# Side-chain replacements in a minibinder against a DUF86 protein

The target was a DUF86 domain-containing protein from Bacillales, possibly a single domain of the full protein.

Target sequence: MYFVDRKRIEQVLTYMEEVTQYIESEPLLTDKKSGLALERAVAVLIESIIDVGNQLIDGFIMRDPGGYEDIIDILEDETVITGQECVELKRIIQLRKTLAYEYTTIDHQQLYQTVTEQLKGVKHFPQAVRVYLKNELGVITAFLPEEQ

Starting design, a 70-residue minibinder: SRRAELRERRRELLAMIFFYKRTIPKYAPRARAKAGTELGRDYAKQYEKARRLLAEAERELREVERLLAQ

Folding the sequences together gives this model.
């Protein structure tokens, strides 16, 4: 296993793509069931971003994050994501407090609006990570014999 | 086989060493640019961590290469 668990990361990224497709394709403001589905979908996206971000930070010796939003700043500093994507992803991460601690008063219309306004950055995140991994591991492979 | 495992470990260590040697130079200027701040201390910490990991990988590589030469 070199630097990161690529299989695990790819599983998470693929699932994120399925979840964002779900958010875009389903009417999620029609009833209580769809509102709870929206909550779960957004929570999964947040945890996936944090999980993948932490794996990259640890595996590639990036600086330690001071909090969840700082994970996104680190990924921008290392050019995994763009500045615009950093803004969008931080706004998604900021929903964590609402979903984890303020869950008795969630405004589903506001949650949906916030998520869909920032969804471009979330949708691109899997590809941004794949490109980063290909580039970093490709450079290493170019200088060393590789079994794979 | 034991020798195949040693060759795989050698390849891993060379990859790690290559990465750490590319990475260490980027953190020292960042730590200096932010000296006296929490961010600067974070970069200094990562610089020292990368230096430690490099030294450990180089030590292990020497041992693996010694075993392969036998």
């Amino acid at each position: 296993m070199y630097f990161v668990d690529r299989k695990r990361i790819e599983q998470v990224l693929t699932y994120m793509e399925e979840v964002t497709q779900y958010i875009e394709s389903e009417p999620l403001l029609t009833d209580k069931k769809s509102g709870l589905a929206l909550e779960r979908a957004v929570a999964v996206l947040i945890e996936s971003i944090i999980d993948v971000g932490n794996q990259l930070i640890d595996g590639f010796i990036m600086r330690d994050p001071g909090g969840y939003e700082d994970i996104i700043d680190i990924l921008e500093d290392e050019t995994v994501i763009t500045g615009q994507e950093c803004v969008e992803l931080k706004r998604i991460i900021q929903l964590r407090k609402t979903l984890a601690y303020e869950y008795t008063t969630i405004d589903h219309q506001q949650l949906y609006q916030t998520v869909t306004e920032q969804l471009k950055g979330v949708k691109h995140f899997p590809q941004a990570v794949r490109v980063y991994l290909k580039n970093e591991l490709g450079v290493i492979t170019a200088f060393l014999p590789e079994e794979q | 086989s034991r020798r195949a495992e040693l060759r795989e470990r050698r390849r891993e260590l060379l990859a790690m060493i290559f990465f750490y040697k590319r990475t260490i130079p980027k953190y020292a200027p960042r730590a200096r640019a932010k000296a006296g701040t929490e961010l600067g201390r974070d970069y200094a910490k990562q610089y020292e961590k990368a230096r430690r990991l490099l030294a450990e990988a180089e030590r292990e590589l020497r041992e693996v290469e010694r075993l392969l030469a036998q």

The site on the target combined hydrophobic residues (Y2, F3, F60, I61, V139, I140, F143, L144) with charged ones (R63, D64, D77, E78, E136, E147), spread over helices and loops. The binder faced it with two helices.

All structures and binding outcomes described here came from computational prediction, not from measurement. Each step made one replacement in the parent, meaning the best design up to that point, and was judged against it.

## Hydrophobic and charged contacts on both helices

Step 1 made the replacement L53V in helix 2, where leucine had rested against target I61. It rendered the binder less potent in the prediction and was dropped. Valine still touched target I61, so its shorter, β-branched side chain may have fitted less closely or supported the helix less well.

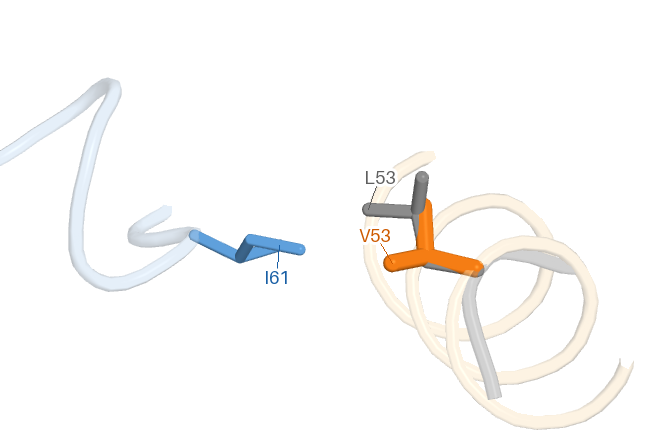
L53V beside target I61, with the old side chain in gray, the new one in orange and the target residue in blue. Only one of the repeated predictions is pictured each time, with dashes for its possible hydrogen bonds; the description keeps to bonds found in a majority of the models.

Step 2 introduced R22F in helix 1, where arginine had formed a salt bridge with target E136. For predicted binding, this was harmful, and R22 stayed. Phenylalanine found no lasting partner, and binder R11, A15 and K49 each lost a contact. An aromatic ring was probably a poor substitute for a positive charge opposite a carboxylate.

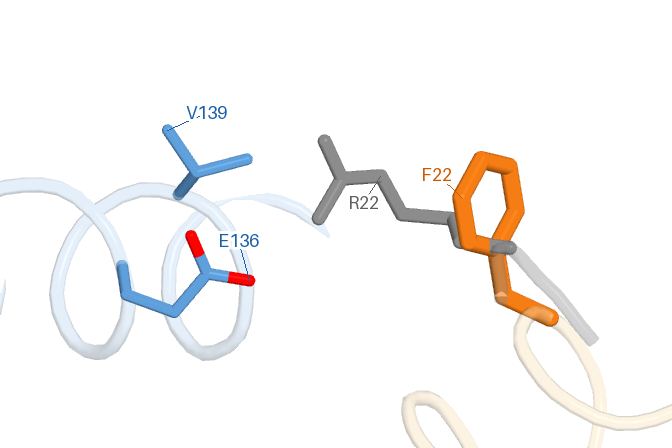
R22F, shown with target E136 and V139.

## Helix 2 along the target's I61 loop

Step 3 tried Q46E. The glutamine had hydrogen-bonded to the backbone of target M62 and lain against target M62 and R63. Given this replacement, the variant was expected to fall far short of the parent in binding, and it was set aside. It could not be placed reliably on the target, so there were no contacts to interpret. One possible cause was the new negative charge near target D64 and the loop's backbone carbonyls.

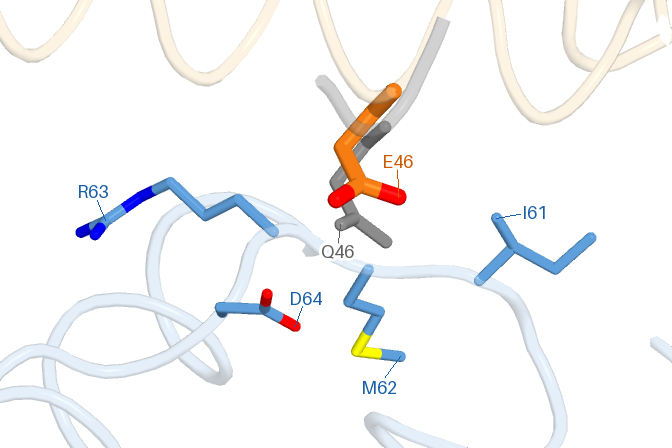
Q46E, with target I61, M62, R63 and D64.

Step 4 made K49N, at a lysine that had leaned on target I61. The replacement was predicted to render the binder far less potent, and K49 was retained. The bound arrangement was again uncertain. Asparagine lacks lysine's long aliphatic stem and is a poor helix former, either of which might have mattered.

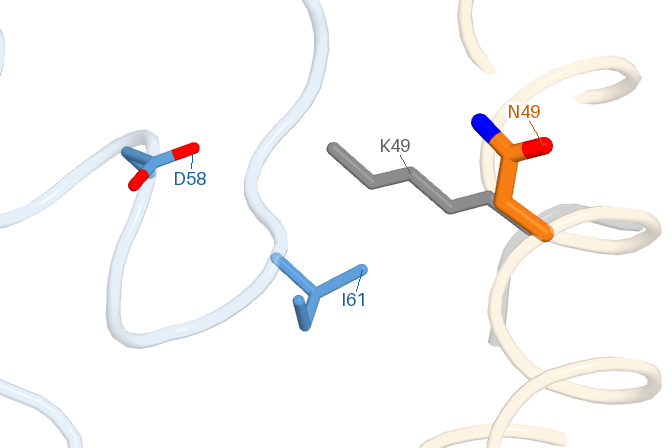
K49N, with the variant laid onto the parent's pose near target D58 and I61.

Step 5 introduced L39Q, where leucine had lain against target R63. For modelled binding, this was essentially inconsequential, and the parent stood. Glutamine kept that contact, and binder Y43 gained a hydrogen bond to target R63. However, binder D42 came near the like-charged target D70, while binder Y27, K49 and L53 stopped packing against target I61. The gains and losses may have cancelled.

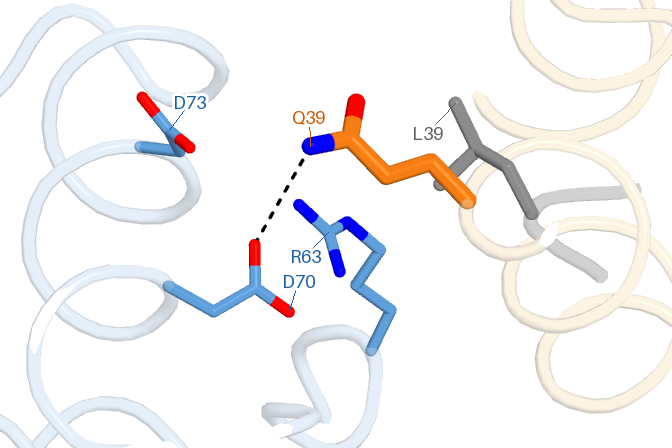
L39Q, with target R63, D70 and D73.

## Helix 1 and the target's terminal segments

Step 6 made A15I, at an alanine that had sat against target F3 and L144. With isoleucine there, the variant was expected to bind less well than the parent and was not kept. The larger side chain also reached target Y2 and I140, and binder E12 gained a hydrogen bond to the backbone of target M1. But binder R11 lost its hold on target L144 and P145, and binder F18 left target V139. The added bulk seemed to displace neighbouring contacts.

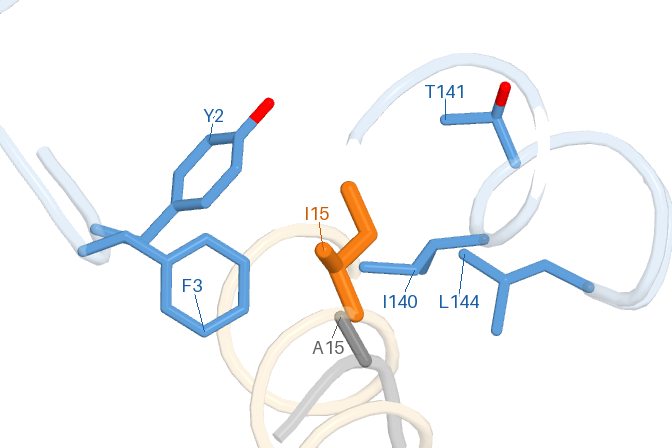
A15I among target Y2, F3, I140, T141 and L144.

Step 7 tried A15Y at the same alanine, next to target F3 and L144. In the prediction it rendered the binder far less potent, so alanine remained. No dependable bound arrangement emerged. The ring was plausibly too large for a space that suited a methyl group.

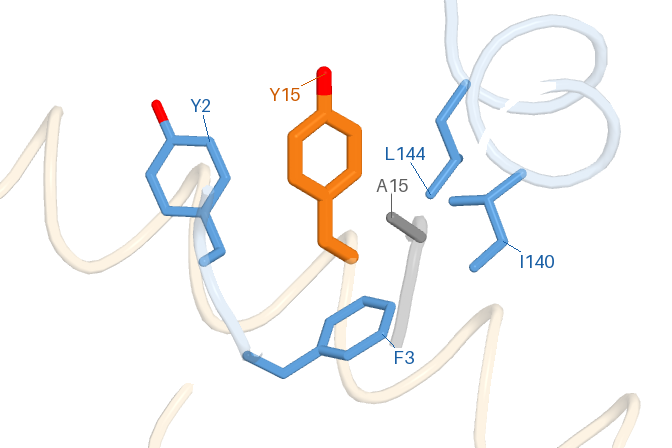
A15Y, with target Y2, F3, I140 and L144.

Step 8 introduced F19L, one turn along the helix, where phenylalanine had contacted target F3, F60, I61 and I140. For predicted binding, this was beneficial, and the variant became the parent. Leucine touched only target F3 and F60. Binder Y27 gained a hydrogen bond to target E78, while binder K49 and L53 lost contact with target I61. A smaller hydrophobic side chain may have let the helix settle more comfortably, even with less extensive packing.

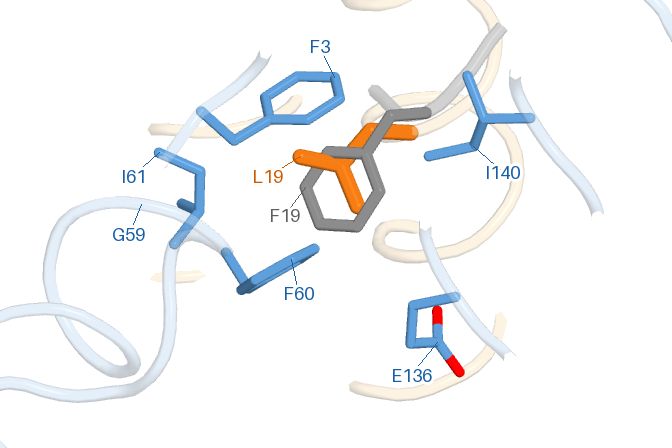
F19L, with target residues including F3, F60, I61 and I140.

Step 9 made R11L. The arginine had lain along target L144 and hydrogen-bonded to the backbone of target P145. Given R11L, binding was expected to fall far below the parent's, and the replacement was discarded. Leucine only grazed those residues, although binder D42 picked up a contact with target R63. Holding the target's C-terminal loop probably required arginine's reach and its ability to donate hydrogen bonds.

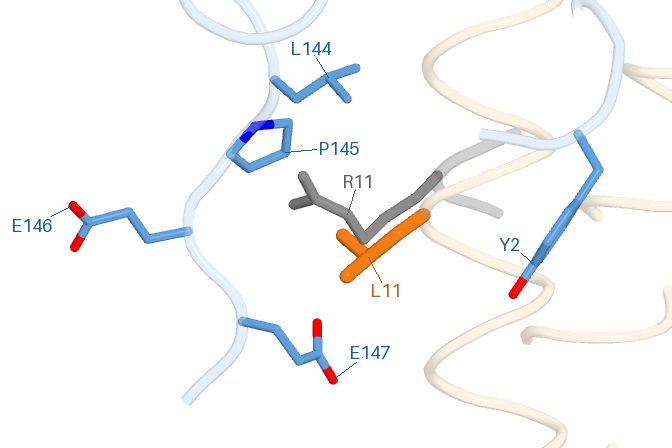
R11L, with target Y2 and the stretch from L144 to E147.

Step 10 tried Y20D, at a tyrosine that had covered part of target I61. It rendered the modelled binder far less potent, and Y20 was kept. Aspartate instead touched target Y2 and formed a hydrogen bond with it. That bond apparently did not repay the cost of trading an aromatic ring for a charge beside a hydrophobic patch.

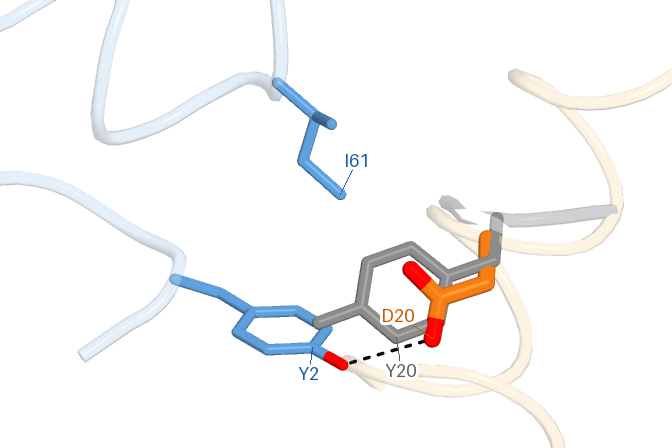
Y20D, with target Y2 and I61.

Step 11 introduced A15W. In this parent, the alanine had touched target Y2, F3 and L144. For computed binding, the replacement was very harmful, and it was dropped. Tryptophan added target M1 and I140 to those contacts, but binder Y27 lost its hydrogen bond to target E78, and binder Q46 no longer packed against target M62. These distant losses suggested that the large ring had shifted the binder as a whole.

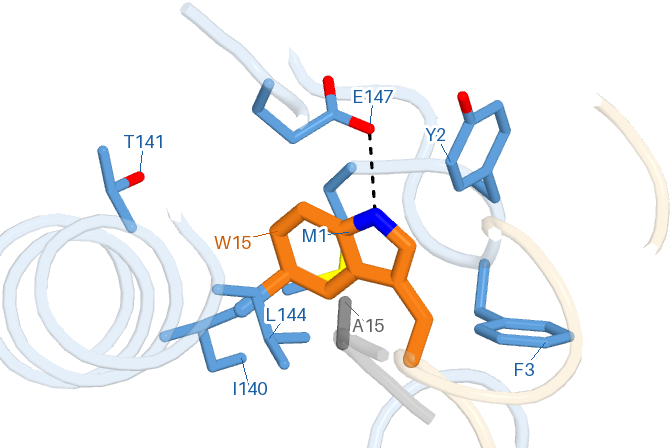
A15W, with target residues including M1, Y2, F3, I140 and L144.

## Around target I61 and F3

Step 12 made A50V in helix 2, at an alanine with no persistent target contact. The variant was expected to surpass the parent in binding and took its place, carrying F19L and A50V. Valine reached target I61, and binder Q46 gained a hydrogen bond to that residue's backbone, although the bond from binder Y27 to target E78 was lost. The added methyl groups likely filled a gap beside the target's isoleucine.

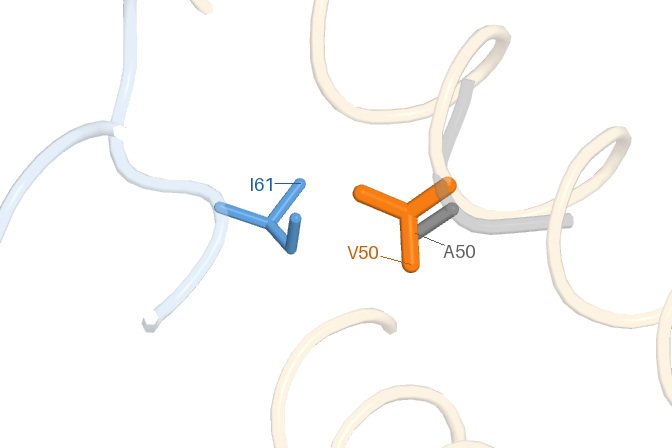
A50V, with target I61.

Step 13 tried Q46V. The glutamine had hydrogen-bonded to the backbone of target I61 and M62 while resting against target M62 and R63. Valine was predicted to render the binder less potent and was not adopted. It touched only target R63. Binder Y27 regained its hydrogen bond to target E78 but lost the one to the backbone of target I61. Binder Y20 also left target I61, and binder Y43 lost its hydrogen bond to target R63. A branch so close to the helix backbone may have sat awkwardly against the loop.

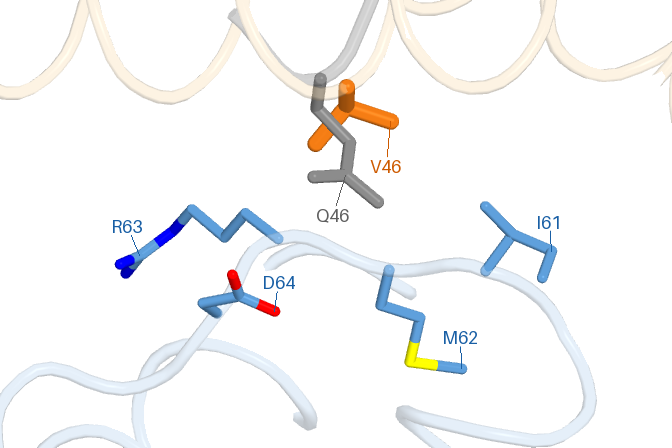
Q46V, with target I61, M62, R63 and D64.

Step 14 repeated A15I in the current parent, where alanine had contacted target Y2, F3 and L144. For predicted binding, it was very harmful, and A15 stayed. Isoleucine touched the same residues, but hydrogen bonds from binder R11 and Q46 to the target backbone disappeared. Binder E8 moved away from the like-charged target E147, which evidently did not compensate. Crowding was again the likely cause.

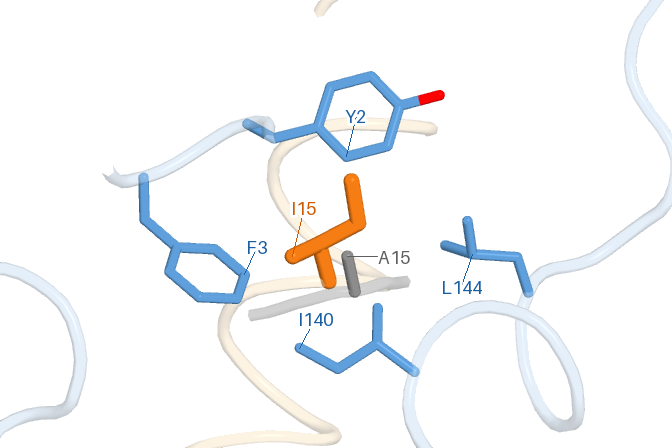
A15I, with target Y2, F3, I140 and L144.

Step 15 made Q46A, at the glutamine that had bonded to the backbone of target I61 and M62 and touched target R63. Given this replacement, the variant was expected to bind better than the parent, and Q46A was carried forward with F19L and A50V. Alanine contacted only target R63, while binder L19 reached target I140 and binder K49 returned to target I61. The glutamine's hydrogen bonds were therefore dispensable in this parent. A small, neutral, helix-favoring residue probably suited the spot better than charged glutamate or branched valine.

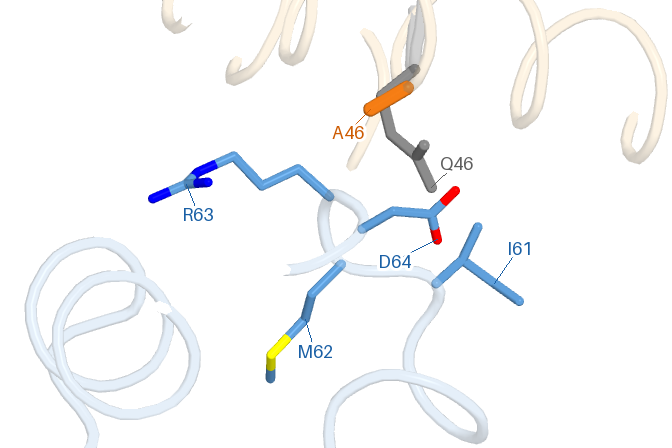
Q46A, with target I61, M62, R63 and D64.

## The C-terminal part of helix 1

Step 16 introduced P29E, at a proline that had made no regular contact with the target. It rendered the binder more potent in the prediction and joined the parent. Glutamate found no stable target partner either, and binder Y20 lost its contact with target I61, so the contacts did not explain the gain. Removing a proline from within a helix may have steadied the binder itself.

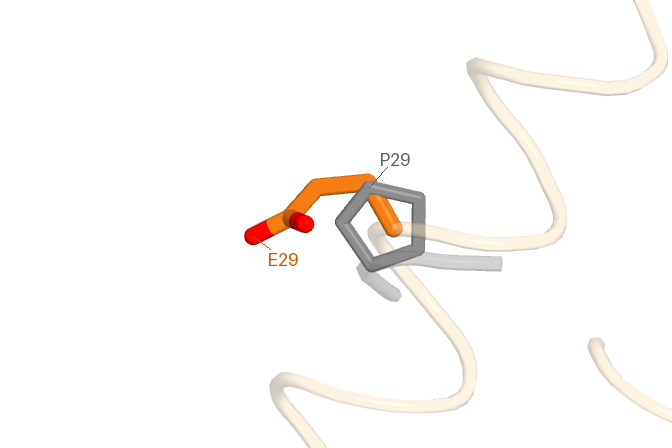
P29E, with no target residue near enough to be drawn.

Step 17 made K26N, where lysine had formed a salt bridge with target E78. For modelled binding, this was harmful, and K26 was retained. Asparagine did not engage the target, and binder R30 lost its hydrogen bond to the backbone of target D77. This acidic patch appeared to call for a long, positively charged side chain.

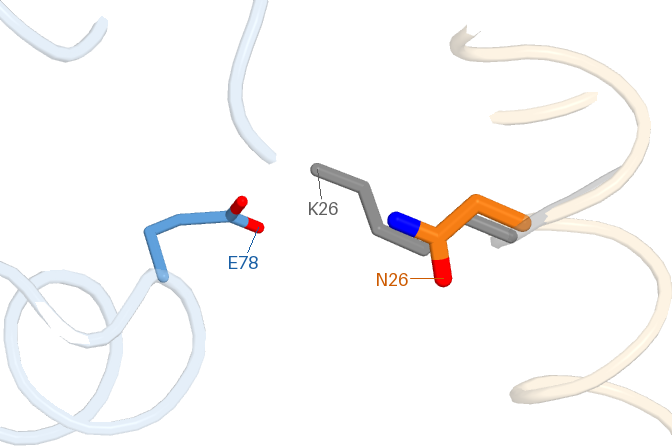
K26N, with target E78.

## The whole interface

The best design carried F19L, P29E, Q46A and A50V. It was predicted to bind far better than the starting design, and its interface was modelled with confidence.

Final sequence: SRRAELRERRRELLAMIFLYKRTIPKYAERARAKAGTELGRDYAKAYEKVRRLLAEAERELREVERLLAQ

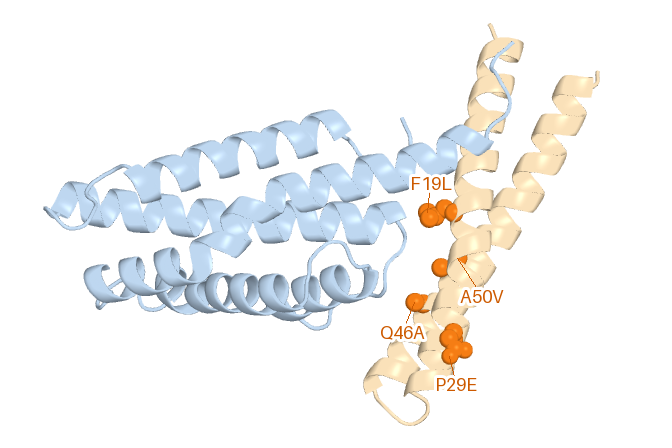
The final complex, with the target in pale blue, the binder in pale orange and the side chains that differ from the start as orange spheres.

On helix 1, the predictions favored hydrophobic side chains of carefully matched size: alanine at binder position 15 against target Y2, F3 and L144, and leucine at 19 against target F3 and F60. Binder F18, which was never varied, covered target V139, I140 and F143. Around this patch, long positive side chains were preferred, with binder R11 along target L144 to E147, binder R22 opposite target E136, and binder K26 opposite target E78. Binder Y27, R30 and Y43 supplied further polar contacts but went untested.

On helix 2, the predictions favored alanine at binder position 46 beside target R63, and the aliphatic parts of binder K49, V50 and L53 around target I61. Binder position 39 accepted leucine or glutamine. Away from the contacts, glutamate was preferred to proline at binder position 29.

The choices to avoid in the binder, according to the predictions, were bulk at 15, glutamate or valine at 46, aspartate at 20, shorter side chains at 49 and 53, and loss of the positive residues at 11, 22 and 26. Overall, they favored side chains that fitted without displacing their neighbours over those that merely touched more of the target.